Mutational analysis of a nanobody designed against a DegV family protein

The target was a DegV family protein from a Clostridiaceae bacterium.

Target sequence: MTRGTMDVIRKLSDKMPDNTKEAVINYIENTDTAIGVYNALKTKAPYLPIKLRKSGPVLAIHVGLGFVSVSYITE

Starting nanobody, numbered sequentially along the chain: EVQLQASGGGLVQAGGSLRLSCAASRSLSSMLQLGWYRQAPGKQRELVASISNNGITNYPDSVKGRFAISRDNAENTVYLQMNSLKPEDTAVYYCNTLSSSGREFWGQGTQVTVSS

Modelled complex:
Amino acid sequence: MTRGTMDVIRKLSDKMPDNTKEAVINYIENTDTAIGVYNALKTKAPYLPIKLRKSGPVLAIHVGLGFVSVSYITE
Amino acid sequence: EVQLQASGGGLVQAGGSLRLSCAASRSLSSMLQLGWYRQAPGKQRELVASISNNGITNYPDSVKGRFAISRDNAENTVYLQMNSLKPEDTAVYYCNTLSSSGREFWGQGTQVTVSS
Repeated sequence: MTRGTMDVIRKLSDKMPDNTKEAVINYIENTDTAIGVYNALKTKAPYLPIKLRKSGPVLAIHVGLGFVSVSYITE
Repeated sequence: EVQLQASGGGLVQAGGSLRLSCAASRSLSSMLQLGWYRQAPGKQRELVASISNNGITNYPDSVKGRFAISRDNAENTVYLQMNSLKPEDTAVYYCNTLSSSGREFWGQGTQVTVSS
């Protein structure tokens, strides 16, 4: 795993709000980074429900195949 | 829907070994990651091993070098080999999977007790 990948995983997982009830990890083709974020979130919040969502190719045109983001659900 | 069944726990003396098994109701090739977690009384559940569909493994420092995760795709089973066991490894051990659909599934726990 590259240093840049670890930095992305840290940044995305460190943004988790204290009152998070669920997380959705969005990705296109970068499965390894998405799994890394999943593992990092499970370390911080072992009981937090987490879902991975694979996006289609239309989004890839705009953000690139390496895209990963996290949607935190607080309600 | 993925059903997981963990087994292989038991009582063992410190320094001993155990191998846990987790049988899946679906092909392991349809999983993005397989993992083992544990929860000791009064503590939070923690990851102790994971293996991705590409074979990349990950372990926390507390078990690194002592625990090894592996899988057998023909038997739809994931294993946790636990060596050099310590009393602090006493916990209920759970397997889980992150399926290709992006959903997580959990097995029932198996008790591991390490006596001094």

All structures and mutational effects described here were predicted computationally rather than measured.

The first mutant introduced S50R/S101Y into the starting nanobody, in which S50 of CDR2 grazed target N39 and S101 of CDR3 grazed target L52. Engineered into this design, the mutations were predicted to loosen binding. R50 packed against target N39 and Y101 formed a backbone hydrogen bond with target L52, but the nanobody shifted. Although it gained hydrogen bonds to target T31 and Y27, its framework residues Y37, Q39 and R45 lost contacts with target K42 and Y47, which probably outweighed the gains.

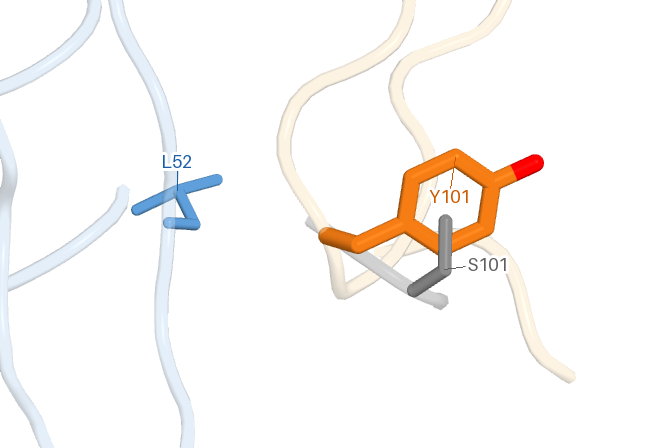
S101Y beside target L52, with the old side chain in gray, the new one in orange and the target in blue. The close-ups each come from a single predicted structure, whose polar contacts are dashed; some don't hold up in repeat predictions, and the text doesn't count them.

S50R/L98F combined the same CDR2 mutation with replacement of CDR3 residue L98, which lay against target Y38 and L52. For predicted binding, the pair was strongly detrimental. No reliable binding orientation emerged, so the new contacts could not be assigned. An aromatic ring may have been too bulky for the space leucine occupied, although S50R could also have been responsible.

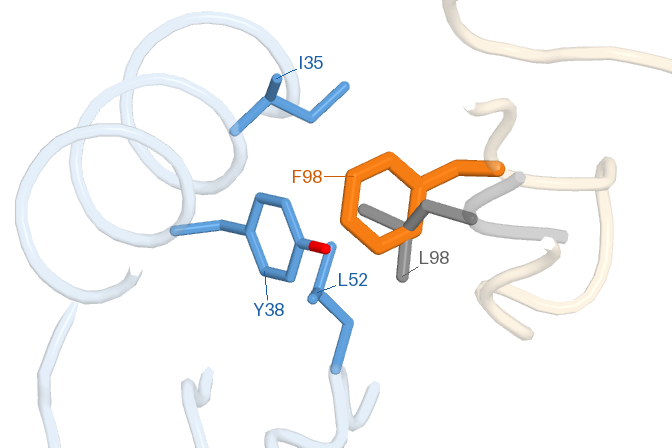
L98F with target I35, Y38 and L52.

N54R/L98T altered that leucine together with CDR2 residue N54, which hydrogen-bonded to target D32. The sequence containing both was predicted to bind much more loosely. Its placement on the target was uncertain. Threonine is smaller and more polar than leucine and may have covered target Y38 and L52 poorly, but its effect could not be separated from that of the arginine.

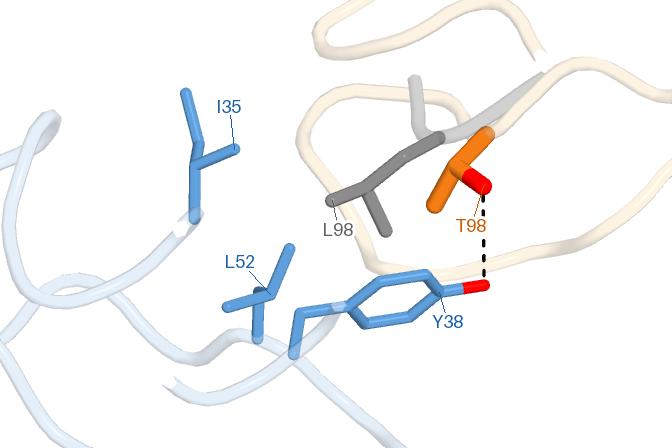
L98T with target I35, Y38 and L52.

G102W/E104V changed two CDR3 residues. G102 formed a backbone-to-backbone hydrogen bond with target L52, while E104 made a salt bridge with target K42 and hydrogen bonds to target Y38 and the backbone of target I50. The variant showed far poorer predicted binding. It could not be placed with confidence. Valine has no carboxylate to sustain the polar interactions of glutamate, and tryptophan may have hindered the loop's approach to the target strand.

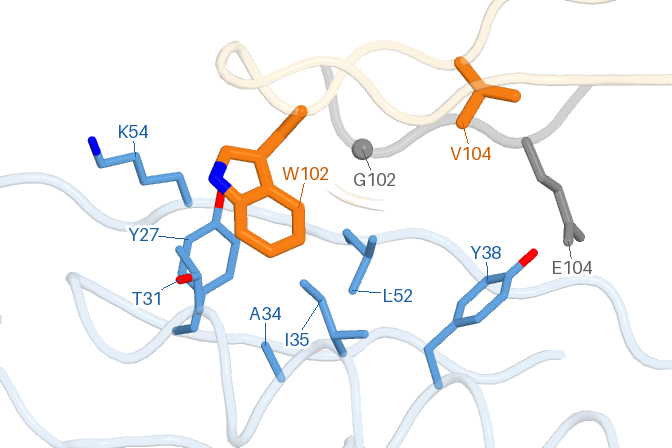
G102W/E104V with nearby target residues, including Y27, Y38 and L52.

Q33R/E104G replaced the same glutamate along with CDR1 residue Q33, which rested on target I35 and hydrogen-bonded to target N39. Engineered into the running best, these mutations greatly loosened modelled binding. No dependable complex was obtained. Removing an acid and adding a base near target K42 would plausibly be unfavorable, and glycine may also have made CDR3 more flexible.

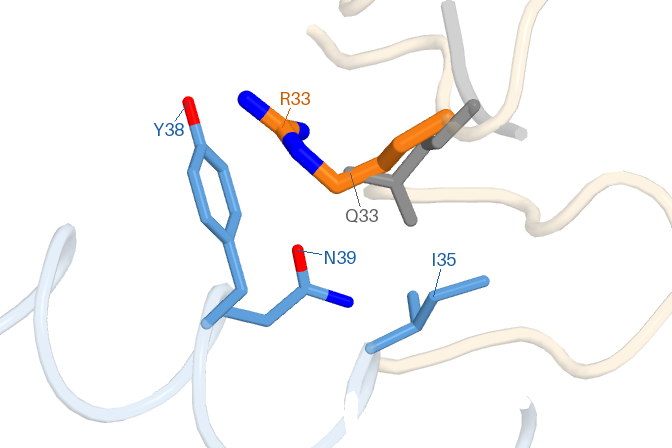
Q33R with target I35, Y38 and N39.

L98K/E104Y exchanged both the leucine lying on target Y38 and L52 and the glutamate paired with target K42. The combination was predicted to be highly detrimental to binding. The binding geometry remained unresolved. A likely explanation was that lysine brought a charge to a hydrophobic patch while tyrosine removed one from a site that suited it.

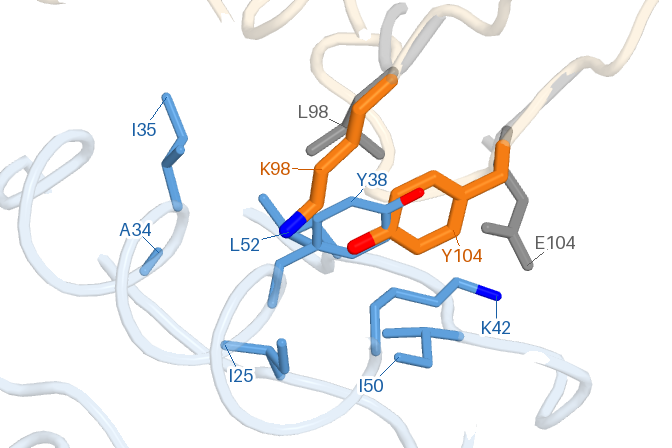
L98K/E104Y laid onto the earlier design's pose, with target residues including Y38, K42, I50 and L52.

L98A/E104D shortened the same two side chains, the partners of target Y38, K42, I50 and L52, while preserving their chemical character. In the prediction, this sequence bound much more loosely. D104 retained the salt bridge to target K42 and the hydrogen bond to target Y38, and it bonded to target I50 through its backbone. A98 still touched target Y38 but no longer reached target L52. Lost hydrophobic packing was a plausible cause, though the shorter reach of aspartate may also have mattered.

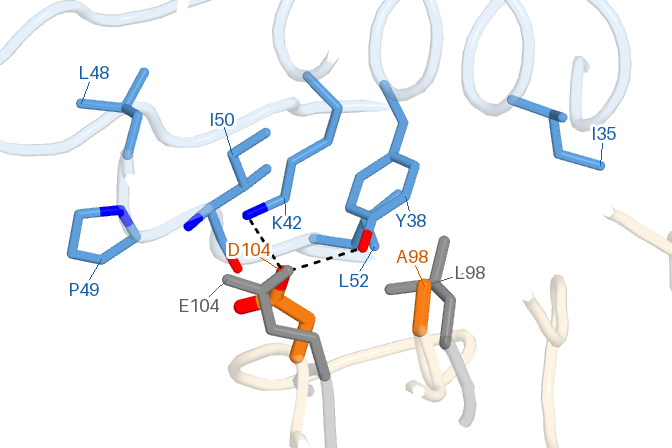
L98A/E104D with target residues including Y38, K42, I50 and L52.

L32D/N96H replaced CDR1 residue L32, which lightly brushed target Y27, T31, I35 and L52, and CDR3 residue N96, which hydrogen-bonded to target Y38. The variant showed much poorer computed binding. Its orientation was too uncertain for contacts to be read. Aspartate may have been ill suited to such largely nonpolar surroundings, and histidine may not have reproduced the hydrogen bond of asparagine.

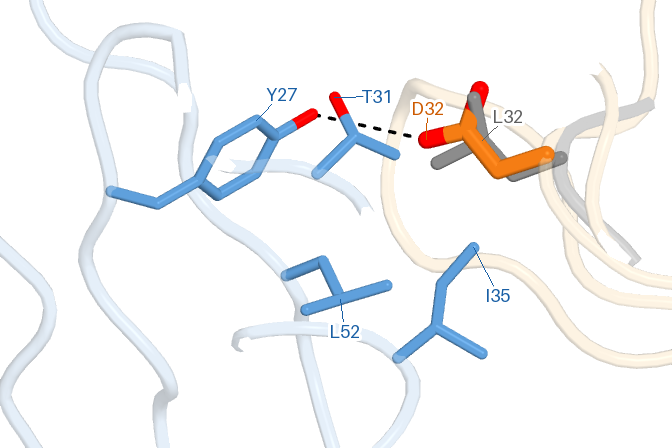
L32D with target Y27, T31, I35 and L52.

Q33H/E104I removed the glutamine that contacted target I35 and N39 and the glutamate that linked target Y38, K42 and I50. Introduced into the running best, the mutations were predicted to loosen binding substantially. The nanobody adopted a different orientation, with H33 hydrogen-bonded to target T31 and I104 against target I35, Y38 and L52. These new contacts apparently did not make up for the polar network around the glutamate.

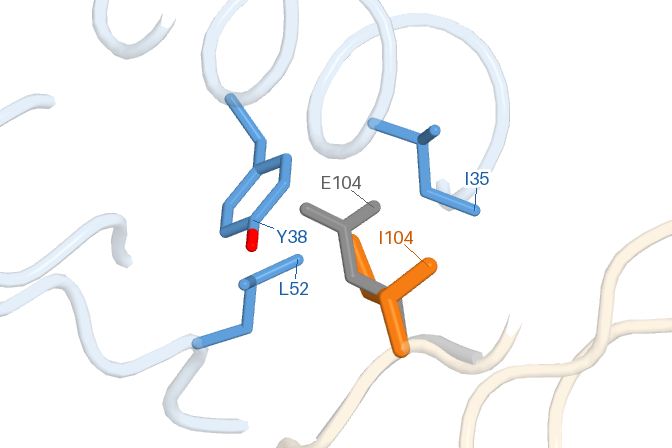
E104I with target I35, Y38 and L52, the old binder laid onto the new pose.

L32I/L34P lay within CDR1, where L32 only skimmed the target and L34 made no consistent contact. For modelled binding, the pair was detrimental. I32 packed against target I35, P34 still had no consistent partner, and nanobody Q33 and Y37 gained packing contacts. The contacts therefore did not explain the decline. Proline, which restricts the backbone and lacks an amide hydrogen, may have strained the base of the loop.

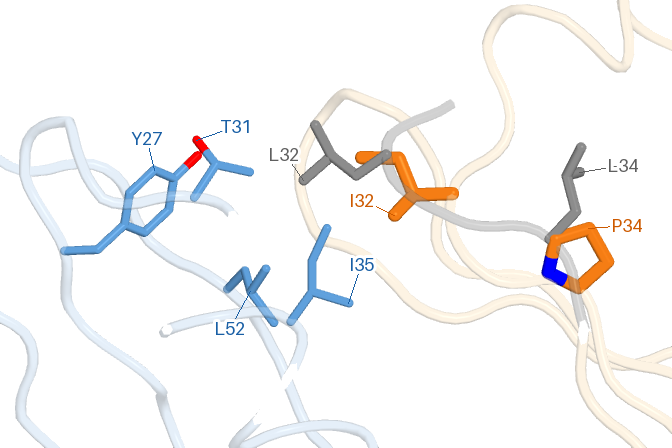
L32I/L34P with target Y27, T31, I35 and L52.

L32I/Q33F paired the same isoleucine with replacement of Q33, the partner of target I35 and N39. The resulting sequence was expected to bind far more loosely. F33 lay against target Y38 and N39 without the hydrogen bond, and I32 made only glancing contact with target I35 and L52. This suggested that an aromatic ring was a poor substitute for an amide beside target N39, although L32I may have contributed.

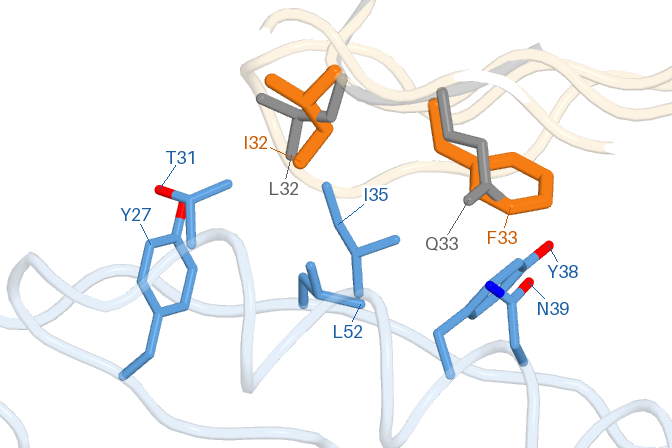
L32I/Q33F with target residues including I35, Y38, N39 and L52.

N54E/G102R placed charges at N54, hydrogen-bonded to target D32, and at G102, paired with the backbone of target L52. The variant showed markedly poorer predicted binding. R102 kept the backbone bond and added contacts that included a hydrogen bond to target Y27. However, it lay close to target K54, while nanobody R103 approached target K51 and E54 sat near target D32. Repulsion between these like charges probably outweighed the added contacts.

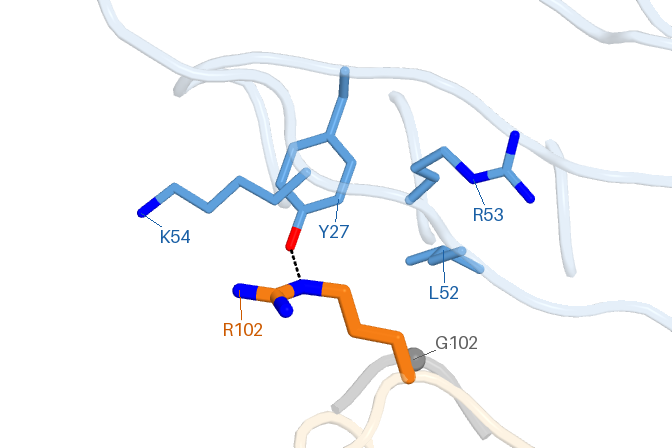
G102R with target Y27, L52, R53 and K54.

Q33L/E104N removed the amide that bonded to target N39 and the charge that paired with target K42. Built into the running best, the mutations sharply loosened predicted binding. No well-defined arrangement of the two proteins was found. The leucine side chain cannot form hydrogen bonds and asparagine cannot form a salt bridge, so either loss could have accounted for the result.

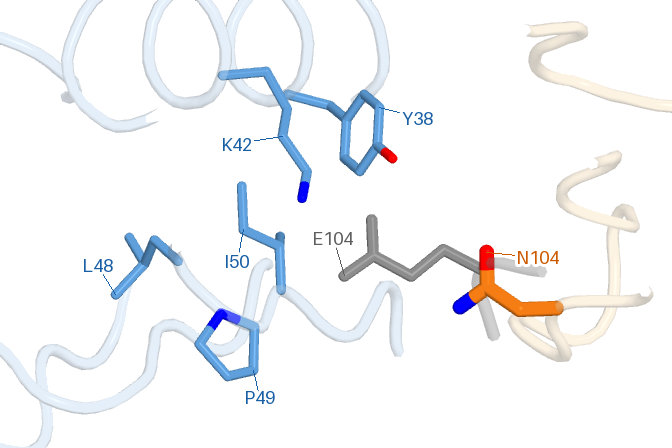
E104N with target Y38, K42, L48, P49 and I50.

S52T/L98I changed nanobody S52, a CDR2 residue without a stable target contact, and L98, which rested on target Y38 and L52. For predicted binding, the pair was beneficial, and this mutant replaced the starting design as the running best. T52 packed against target I35, I98 retained both partners of the leucine, and framework Q44 gained contact with target P46. The added methyl group of threonine probably extended the nonpolar interface, while isoleucine preserved size and hydrophobicity at position 98. Neither mutation was examined alone.

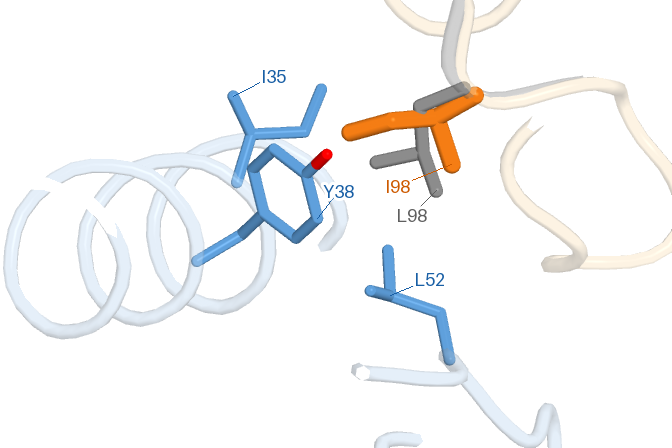
L98I with target I35, Y38 and L52.

In this new background, L32I/I98L altered L32, now resting on target T31, and reverted I98, which contacted target Y38 and L52. The sequence containing these mutations bound more loosely in the prediction. L98 kept the same partners, whereas I32 packed against target I35 and nanobody Q33 lost its contact with that residue. Isoleucine at position 32 may have disturbed the packing of CDR1, though the reversion could also have carried a cost.

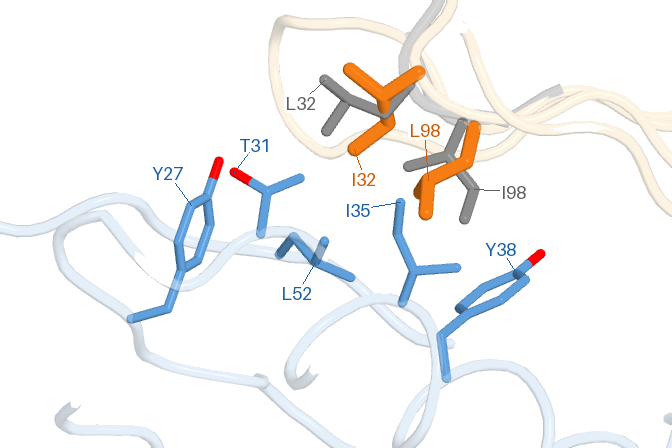
L32I/I98L with target Y27, T31, I35, Y38 and L52.

L32Y/G102L enlarged both the leucine touching target T31 and the glycine bonded to the backbone of target L52. The variant showed far poorer modelled binding. It had no trustworthy placement on the target. Crowding was a possible cause, consistent with the declines seen when tryptophan or arginine replaced G102, although each of those mutants also carried a second change.

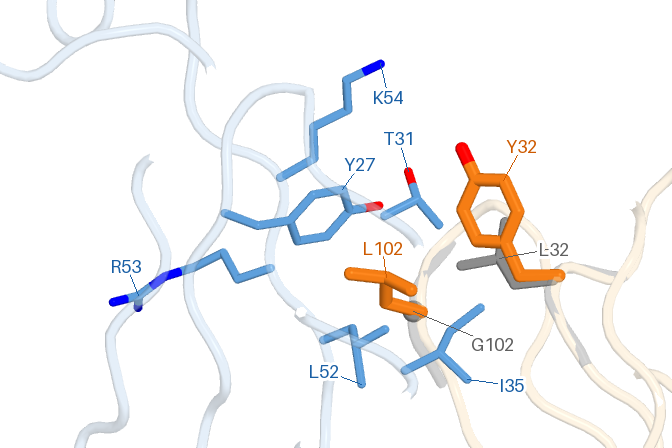
L32Y/G102L laid onto the earlier design's pose, with target residues including Y27, T31, I35 and L52.

L34P/T52S replaced L34, which had no persistent target contact, and reverted T52, which lay against target I35. Engineered into the running best, the mutations were predicted to loosen binding greatly. Neither new residue engaged the target consistently. Nanobody L32 lost contact with target T31 and nanobody Q44 with target P46, although E104 gained packing against target Y38 and I50. Loss of the threonine methyl group and distortion of CDR1 by proline may both have contributed.

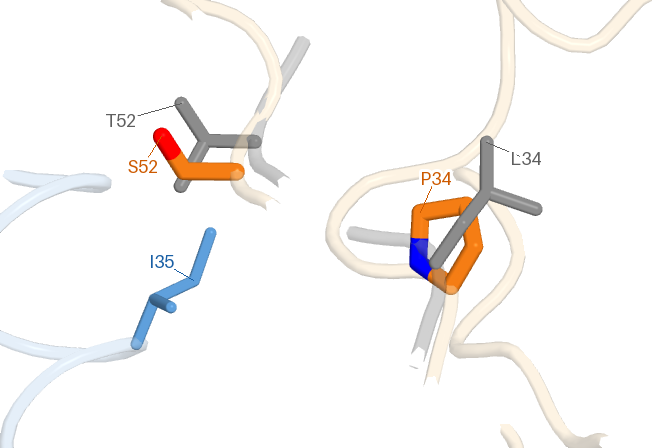
L34P/T52S with target I35.

Q33N/G55R shortened the glutamine contacting target I35 and N39 and replaced G55, a CDR2 residue with no regular target partner. The combination was beneficial for predicted binding and was carried forward with S52T/L98I as the running best. N33 kept both interactions of the glutamine and also packed against target Y38, whereas R55 made no lasting contact. Nanobody L32 gained contact with target I35, and framework Y37 and R45 with target P46, while Q44 left target P46 and R45 lost a backbone hydrogen bond to target Y47. The shorter amide may have let CDR1 settle closer to the target helix, but an indirect effect of R55 could not be excluded.

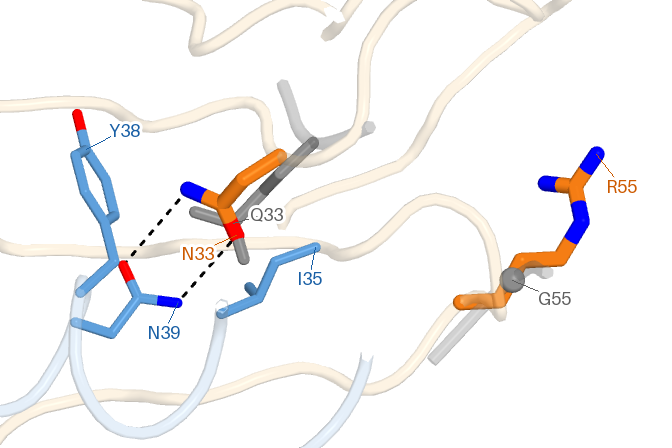
Q33N/G55R with target I35, Y38 and N39.

L32I/S50T changed L32, which now spanned target T31 and I35, and S50, which only just reached target N39. This sequence was predicted to bind more loosely than the running best. T50 packed against target N39, but I32 retained only the contact with target I35. Every mutant containing L32I had fared worse, suggesting that branching close to the backbone fitted this position less well, although the mutation was never isolated.

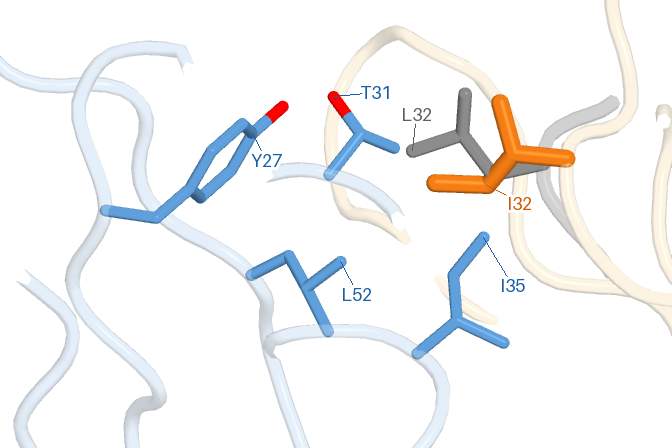
L32I with target Y27, T31, I35 and L52.

The best design overall carried Q33N/S52T/G55R/L98I. Its interface was modelled with confidence, and it was predicted to bind more tightly than the starting nanobody.

Final sequence: EVQLQASGGGLVQAGGSLRLSCAASRSLSSMLNLGWYRQAPGKQRELVASITNNRITNYPDSVKGRFAISRDNAENTVYLQMNSLKPEDTAVYYCNTISSSGREFWGQGTQVTVSS

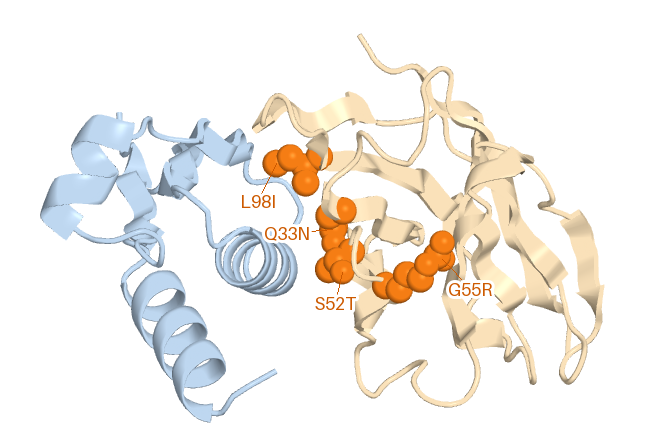
The final complex, with the target in pale blue, the nanobody in pale orange and the side chains that differ from the start as orange spheres.

Taken together, the predictions favored a binder that covered the target helix from T31 to K42 and the neighboring strand at I50 and L52 with side chains of moderate size. In CDR3, this meant an aliphatic residue at position 98, isoleucine in the best design, against target Y38 and L52, and glycine at 102 pairing with the backbone of target L52. Glutamate at 104 linked target Y38, K42 and I50, and asparagine at 96 also hydrogen-bonded to target Y38. In CDR1, the predictions favored leucine at 32 over target T31 and I35 and an amide at 33, asparagine in the best design, to hydrogen-bond with target N39. In CDR2, they favored threonine at 52 against target I35 and asparagine at 54 beside target D32. Framework Y37, Q39 and R45 completed the interface at target K42, P46 and Y47.

Because the mutations were made in pairs, the preferences at individual positions remained inferences. With that limit, the predictions argued against replacing nanobody E104, enlarging G102, putting a small, polar, charged or aromatic residue at 98, or giving up the amide at 33. They also disfavored isoleucine at 32, proline at 34, arginine at 50, and like charges placed near target D32, K51 or K54.